# Mutating a nanobody against a ferric uptake regulation protein

The target was the ferric uptake regulation protein of an Omnitrophica bacterium.

Target sequence: MDPKDIFRQFCKNNDMRYTPERGLIIDEIYRTHDHFDVDQLFLRIRNRFPKIKLSRASIYRTMPLLINAGLLREALTQDNRICYEHTLGHSHHDHLKCLKCGSIFEFYSETIDEEQEALCKKRKFMITSHMHVIYGYCYKCK

Starting nanobody, numbered sequentially: QVQLVESGGGLVQAGGSLRLSCAASGSLYGVELMGWYRQAPGKQRELVAAILGRGFIVYADSVKGRFTLSRDNAKNTVYLQMNSLKPEDTAVYYCNVKRRGNYWGQGTQVTVSS

All structures here were predicted, and the binding outcomes were computed from them rather than measured.

## K98Q

K98, in the binder's CDR3, had no consistent contact with the target. Upon its mutation to glutamine, the complex was predicted to form more readily, and the mutant became the parent. Q98 hydrogen-bonded to the backbone of target G89, while binder L33 and L52 settled against target L88. A shorter, neutral side chain probably suited the approach to this target loop.

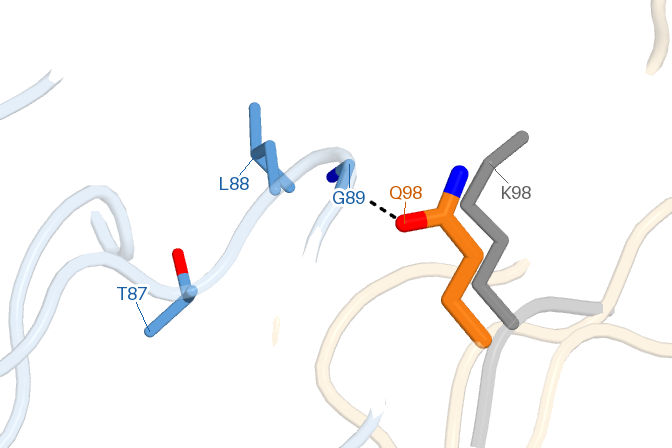
K98Q beside target T87, L88 and G89, with the old side chain gray, the new one orange and target residues blue. Only one of the repeated predictions is pictured each time, with dashes for its possible hydrogen bonds; only those that persist from model to model count as bonds in the text.

## L52Y and V58S

In CDR2, L52 rested against target G70 and L88, and V58 against target M1, I6 and Q9. Together, L52Y and V58S made the nanobody bind far worse in the prediction, and the parent was kept. No reliable pose emerged. Tyrosine may have crowded its site, or serine may have given up useful nonpolar contact.

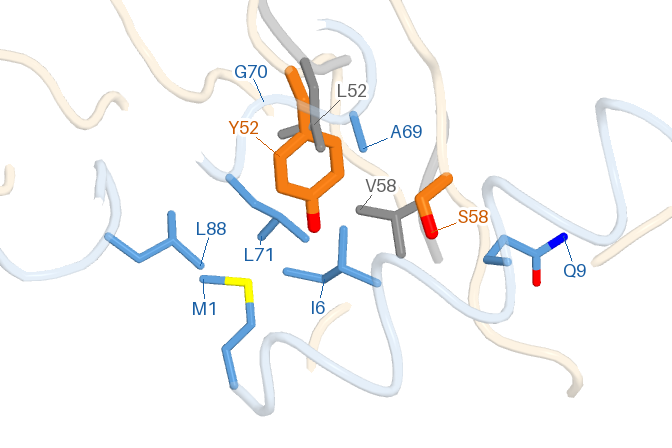
L52Y and V58S with target residues including M1, I6, Q9, G70 and L88.

## Y29Q, R54K, R100E and Y103K

Binder Y29 lay along target I127 to H130, R54 met target I67 and N68, and Y103 grazed target Y108. Binder R100 formed salt bridges with target D94 and D113. With all four mutations introduced, modelled binding was looser, and none was retained.

Q29 found several hydrogen bonds and K54 kept its neighbors, but K103 had no lasting partner. E100 lost both salt bridges and lay against target S91 and Y108. Reversing the charge beside an acidic patch was a plausible cause, although it was not tested alone.

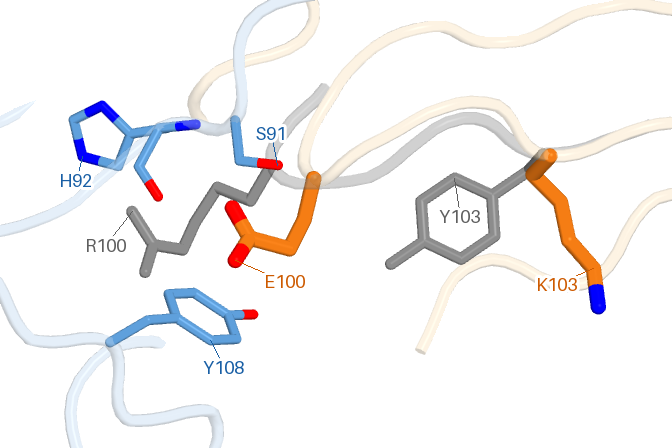
R100E and Y103K near target S91, H92 and Y108, with the parent laid onto the mutant's pose.

## Y29Q and V58A

Y29, in CDR1, covered target I127 to H130 and hydrogen-bonded to the histidine, while binder V58 touched target M1, I6 and Q9. Y29Q and V58A were predicted to strengthen binding, and this mutant became the parent.

Q29 hydrogen-bonded to the backbone of target I127, and A58 still reached target M1 and I6. Binder Q98 gained bonds to the backbone of target T87 and H90. Better pairing with the target's main chain may have helped, but neither mutation could be credited separately.

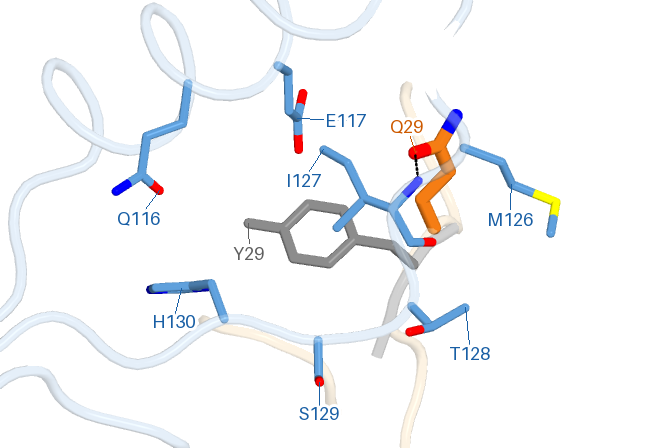
Y29Q beside target Q116, E117 and M126 to H130.

## L52I and R100I

Binder L52 now touched target I6, and R100 paired with target D113 and E117. Upon mutation of both to isoleucine, the complex was predicted to form far less readily, so the parent stood. There was no dependable pose to inspect. Isoleucine could not supply the salt bridges, and its branching near the backbone may have fitted position 52 poorly.

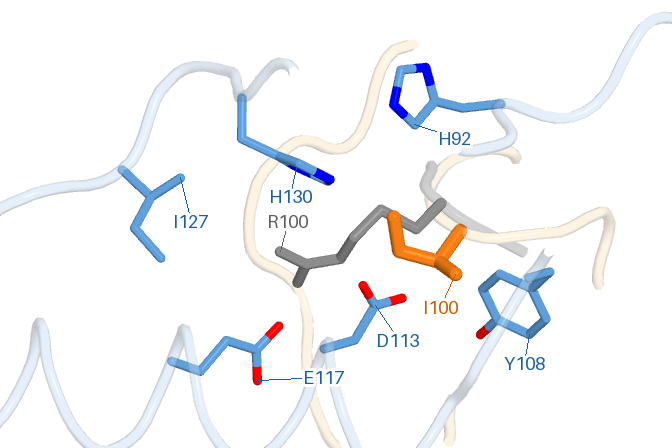
R100I laid onto the parent's pose, near target Y108, D113, E117 and H130.

## Q29S, A58T, R99T and R100G

Binder Q29 bonded to target I127, A58 touched target M1 and I6, and both arginines paired with target E117, with R100 also reaching target D113. The four mutations made the nanobody a far worse predicted binder and were dropped. The complex could not be modelled with confidence. Removing both positive charges facing the acidic helix was one likely cost.

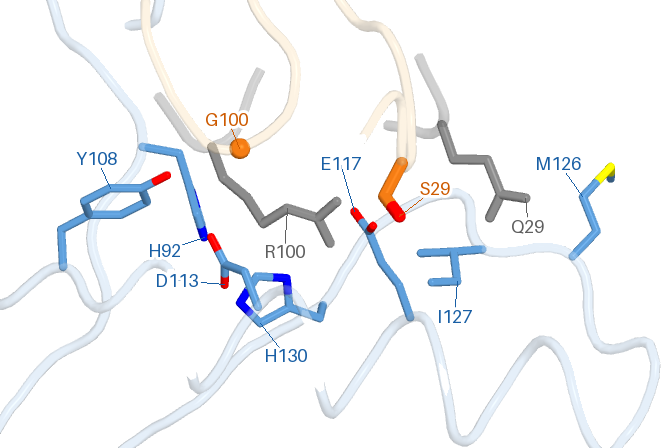
R100G and Q29S laid onto the parent's pose, near target D113, E117, M126 and I127.

## S27G, R54K, A58E and Q98H

Binder S27 and R54 only brushed target E117 and N68, respectively. A58 lay on target M1 and I6, and Q98 bonded to the backbone of target T87 and H90. With these mutations introduced, computed binding was far looser, and the parent remained. No trustworthy pose was found. Glutamate beside nonpolar residues, or the loss of the glutamine's hydrogen bonds, could have been responsible.

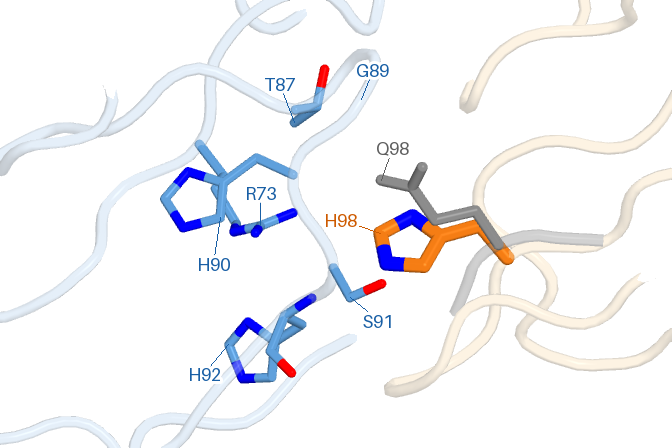
Q98H laid onto the parent's pose, near target R73, T87 and G89 to H92.

## R99K

Binder R99 formed a salt bridge with target E117. R99K was predicted to leave binding about as it was, and the parent was unchanged. Lysine made the same bridge, suggesting that positive charge mattered more here than the shape of the group carrying it.

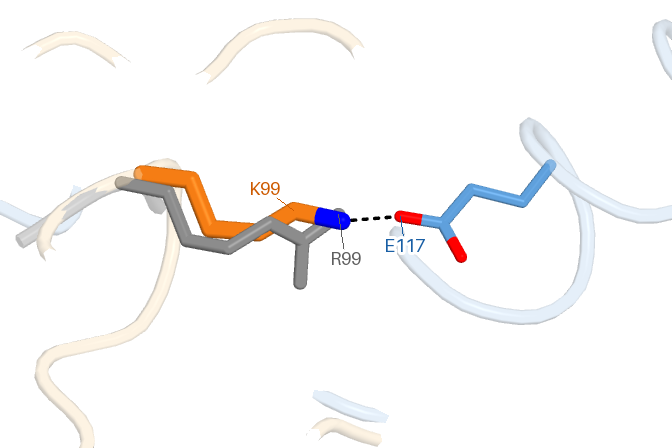
R99K opposite target E117.

## Y59G

Y59, in CDR2, hydrogen-bonded through its backbone to target Q9. Upon Y59G, the complex was expected to form less readily, and tyrosine was kept. The backbone bond survived, but the pose shifted and binder Q29 lost its bond to target I127. The tyrosine may have steadied the local structure in a way that flexible glycine could not.

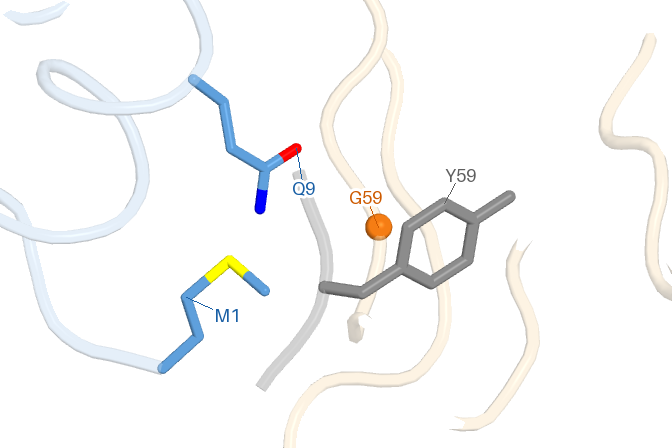
Y59G with target M1 and Q9.

## L52H and R100N

Binder L52 contacted target I6, while R100 bridged target D113 and E117. In the model, L52H and R100N made the nanobody bind far worse, and both were discarded. No pose was reliable enough to explain the loss. The pair made a hydrophobic position more polar and removed a complementary charge, and either could have mattered.

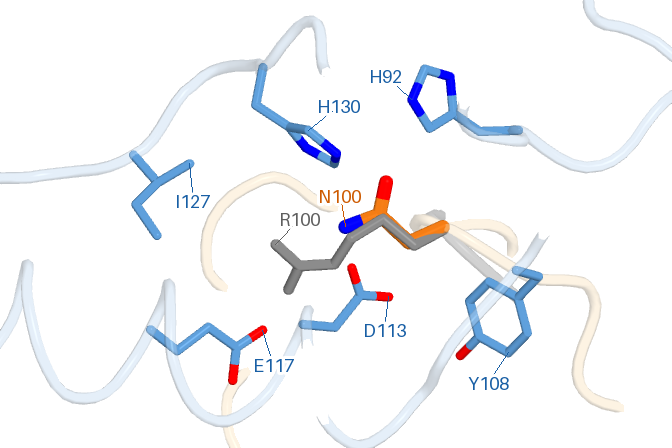
R100N laid onto the parent's pose, near target H92, Y108, D113 and E117.

## E32W, A50Q, L52E and N102H

Binder E32 formed a salt bridge with target R73, and L52 touched target I6. A50 and N102 only skimmed target M1 and S91, respectively. Introducing the four mutations gave looser predicted binding, and the parent was retained.

The nanobody adopted a different pose, with E52 paired to target R31 and R44, Q50 against target Q40 and L43, and H102 bonded to target D37 and Q78. W32 had no stable contact. The new interactions apparently did not make up for leaving the original site.

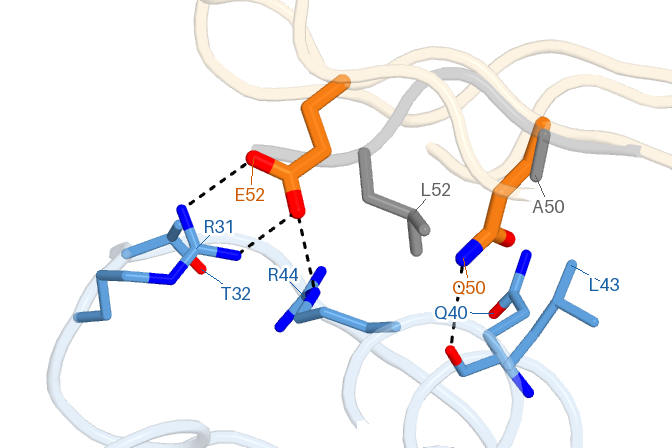
L52E and A50Q near target R31, Q40, L43 and R44, with the parent laid onto the mutant's pose.

## E32N, M34L, A58F and R99K

Binder E32 and R99 paired with target R73 and E117, respectively. A58 touched target M1 and I6, and binder M34 made no persistent contact. The four mutations were predicted to strengthen binding, and the mutant became the parent.

N32 hydrogen-bonded to target H92 and the backbone of target T87, while F58 spread across D5, I6 and Q9 on the target's first helix. K99 kept the salt bridge, and L34 stayed out of contact. Binder L33 and L52 regained target L88, although Q98 lost its bonds to target T87 and H90. The amide and the aromatic ring were the likeliest contributors, but neither was isolated.

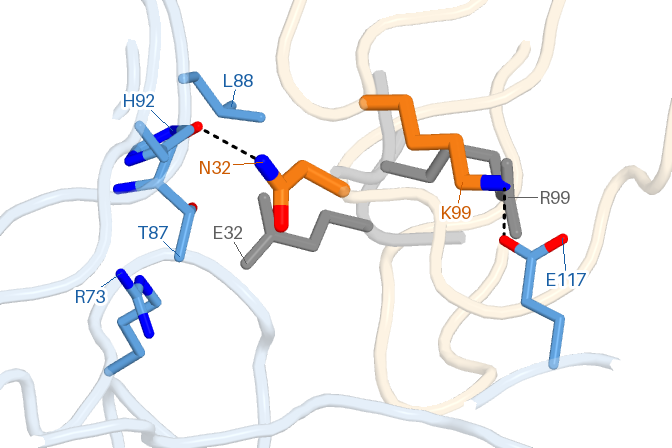
E32N and R99K with target R73, T87, L88, H92 and E117.

## G30L, L52Y, I57V and Y59M

Binder G30 shared a main-chain hydrogen bond with target I127, and L52 touched target I6 and L88. Binder I57 grazed target Q9, to which the Y59 backbone was bonded. Upon these four mutations, the complex was predicted to form far less readily, and the parent stood.

L30 lay along target I127 to S129, and V57 and M59 preserved the earlier contacts. Y52 met target I6 and A69 but not L88, and binder R54 left target I67 and N68. The larger ring may have displaced CDR2, though the other mutations could have shared the blame.

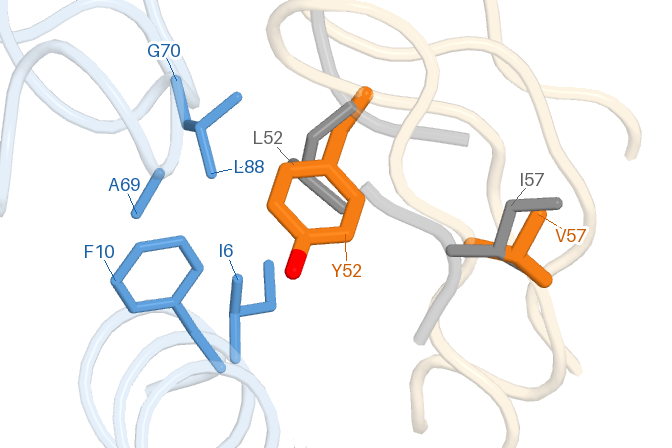
L52Y and I57V with target I6, F10, A69, G70 and L88.

## L28F, Q29S, G30R and F58T

Binder L28 had no regular partner, Q29 and G30 bonded to the backbone of target I127, and F58 covered target D5, I6 and Q9. The mutant was predicted to bind much like the parent and was not adopted.

R30 formed salt bridges with target D113 and E117 and extended along target I127 to H130. S29 bonded to target E117, T58 bonded to target Q9, and F28 remained free. However, binder K99 lost its salt bridge and L52 left target I6 and L88, so gains and losses may have cancelled.

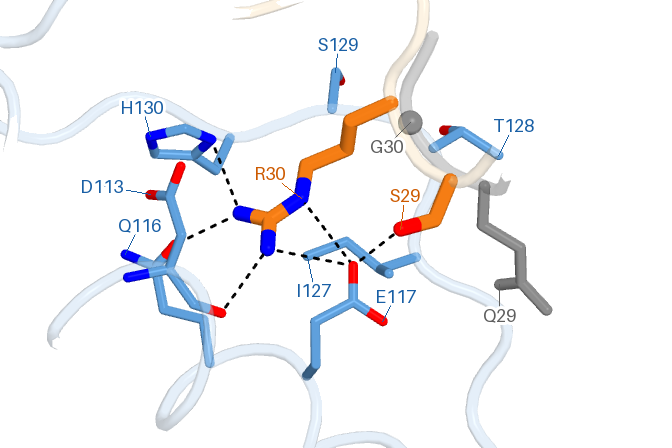
G30R and Q29S beside target D113, Q116, E117 and I127 to H130.

## R100K

Binder R100 paired with target D113, leaned on target Y108 and bonded through its backbone to target S91 and H92. With R100K introduced, modelled binding held roughly steady, and arginine was kept. K100 formed a salt bridge with target D94 and touched target Y108 and D113. The acidic patch seemed able to accommodate either cation.

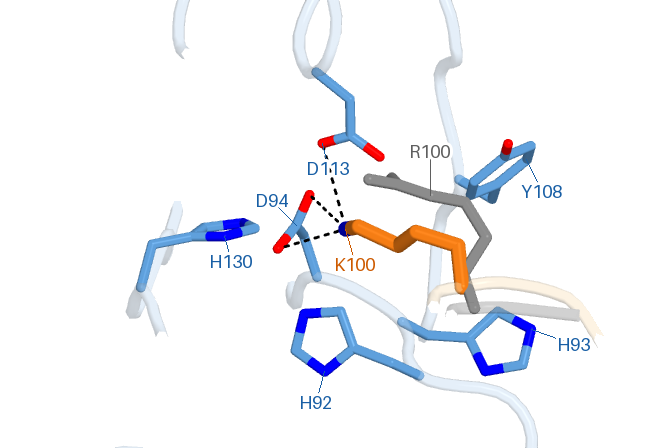
R100K among target H92, D94, Y108, D113 and H130.

## N32L, R54S, F58Y and R100S

Binder N32 bonded to target T87 and H92, R54 lay on target I67 and N68, F58 covered the target's first helix, and R100 paired with target D113. The four mutations left predicted binding essentially as it was and were not carried forward.

L32 still touched target T87, Y58 kept the helix contacts, and S54 bonded to the backbone of target N68 and G70. S100 retained only target Y108. A salt bridge at position 100 thus appeared dispensable in this combination, perhaps because the S54 bonds compensated.

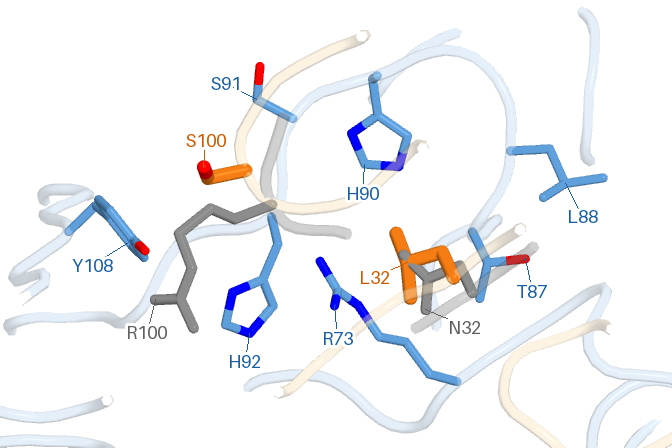
R100S and N32L with target residues including T87, S91, H92 and Y108.

## G30T and L33F

Binder G30 bonded to the main chain of target I127, and L33 rested on target L88. Upon G30T and L33F, the complex was computed to form about as readily, and the parent remained. T30 hydrogen-bonded to target E117 and touched target I127, while F33 kept target L88. Both positions seemed to have room for more bulk, with no evident benefit.

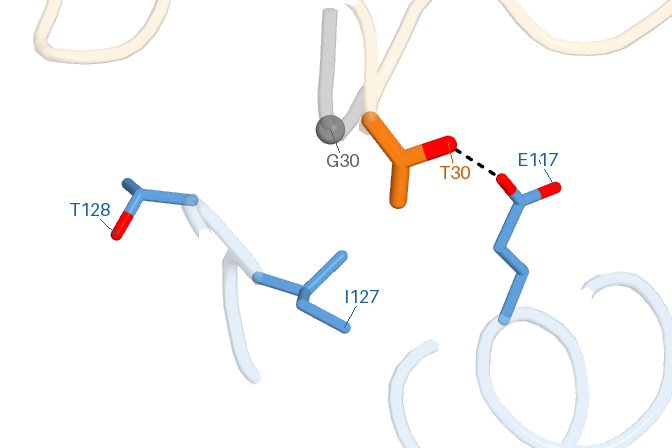
G30T beside target E117, I127 and T128.

## Y59P

The backbone of binder Y59 hydrogen-bonded to target Q9. Y59P made the nanobody bind far worse in the prediction and was rejected. P59 had no sustained contact, binder L33 and L52 lost target L88, and R54 lost target I67. Proline lacks an amide hydrogen and restricts the backbone, so it probably disturbed both the local bonding and the seating of CDR2.

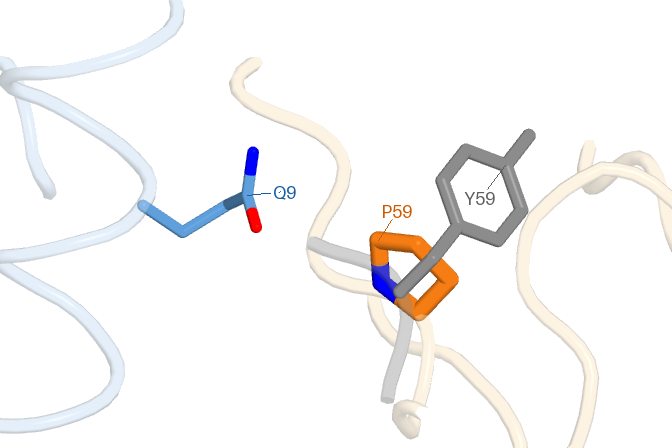
Y59P beside target Q9.

## What the target favored

The best design arose from the E32N, M34L, A58F and R99K mutant. Relative to the start, it carried Y29Q, E32N, M34L, V58F, K98Q and R99K. Its predicted binding was far better, with moderate confidence in the modelled interface.

Final sequence: QVQLVESGGGLVQAGGSLRLSCAASGSLQGVNLLGWYRQAPGKQRELVAAILGRGFIFYADSVKGRFTLSRDNAKNTVYLQMNSLKPEDTAVYYCNVQKRGNYWGQGTQVTVSS

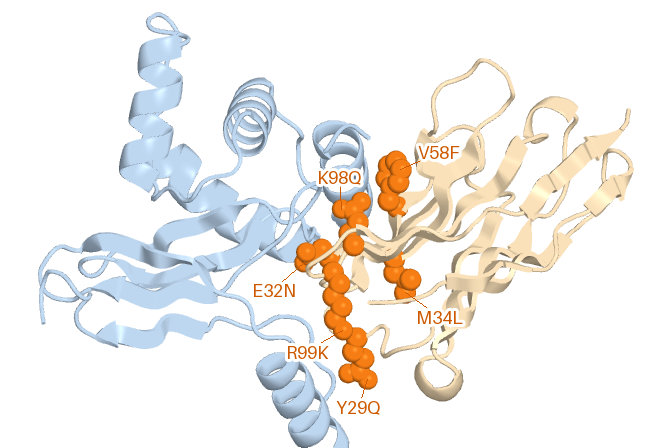
The final complex, with the target pale blue, the binder pale orange and side chains that differ from the start as orange spheres.

The predictions favored nonpolar contact with the target's first helix and L88, supplied by binder L33, L52, F56 and F58. Position 58 accepted several side chains, whereas every mutant lacking L52 fared worse, although that leucine was never changed alone. Neutral amides at binder positions 29, 32 and 98 suited the target backbone at I127, T87 and G89. Lysine or arginine at 99 and 100 complemented target E117 and the acidic patch around D113, though serine at 100 was tolerated in one combination.

The predictions argued most directly against glycine or proline in place of binder Y59. On the less certain evidence of combined mutations, they also disfavored replacing L52, placing an acid at 58 or 100, and removing the positive charges at 99 and 100 together.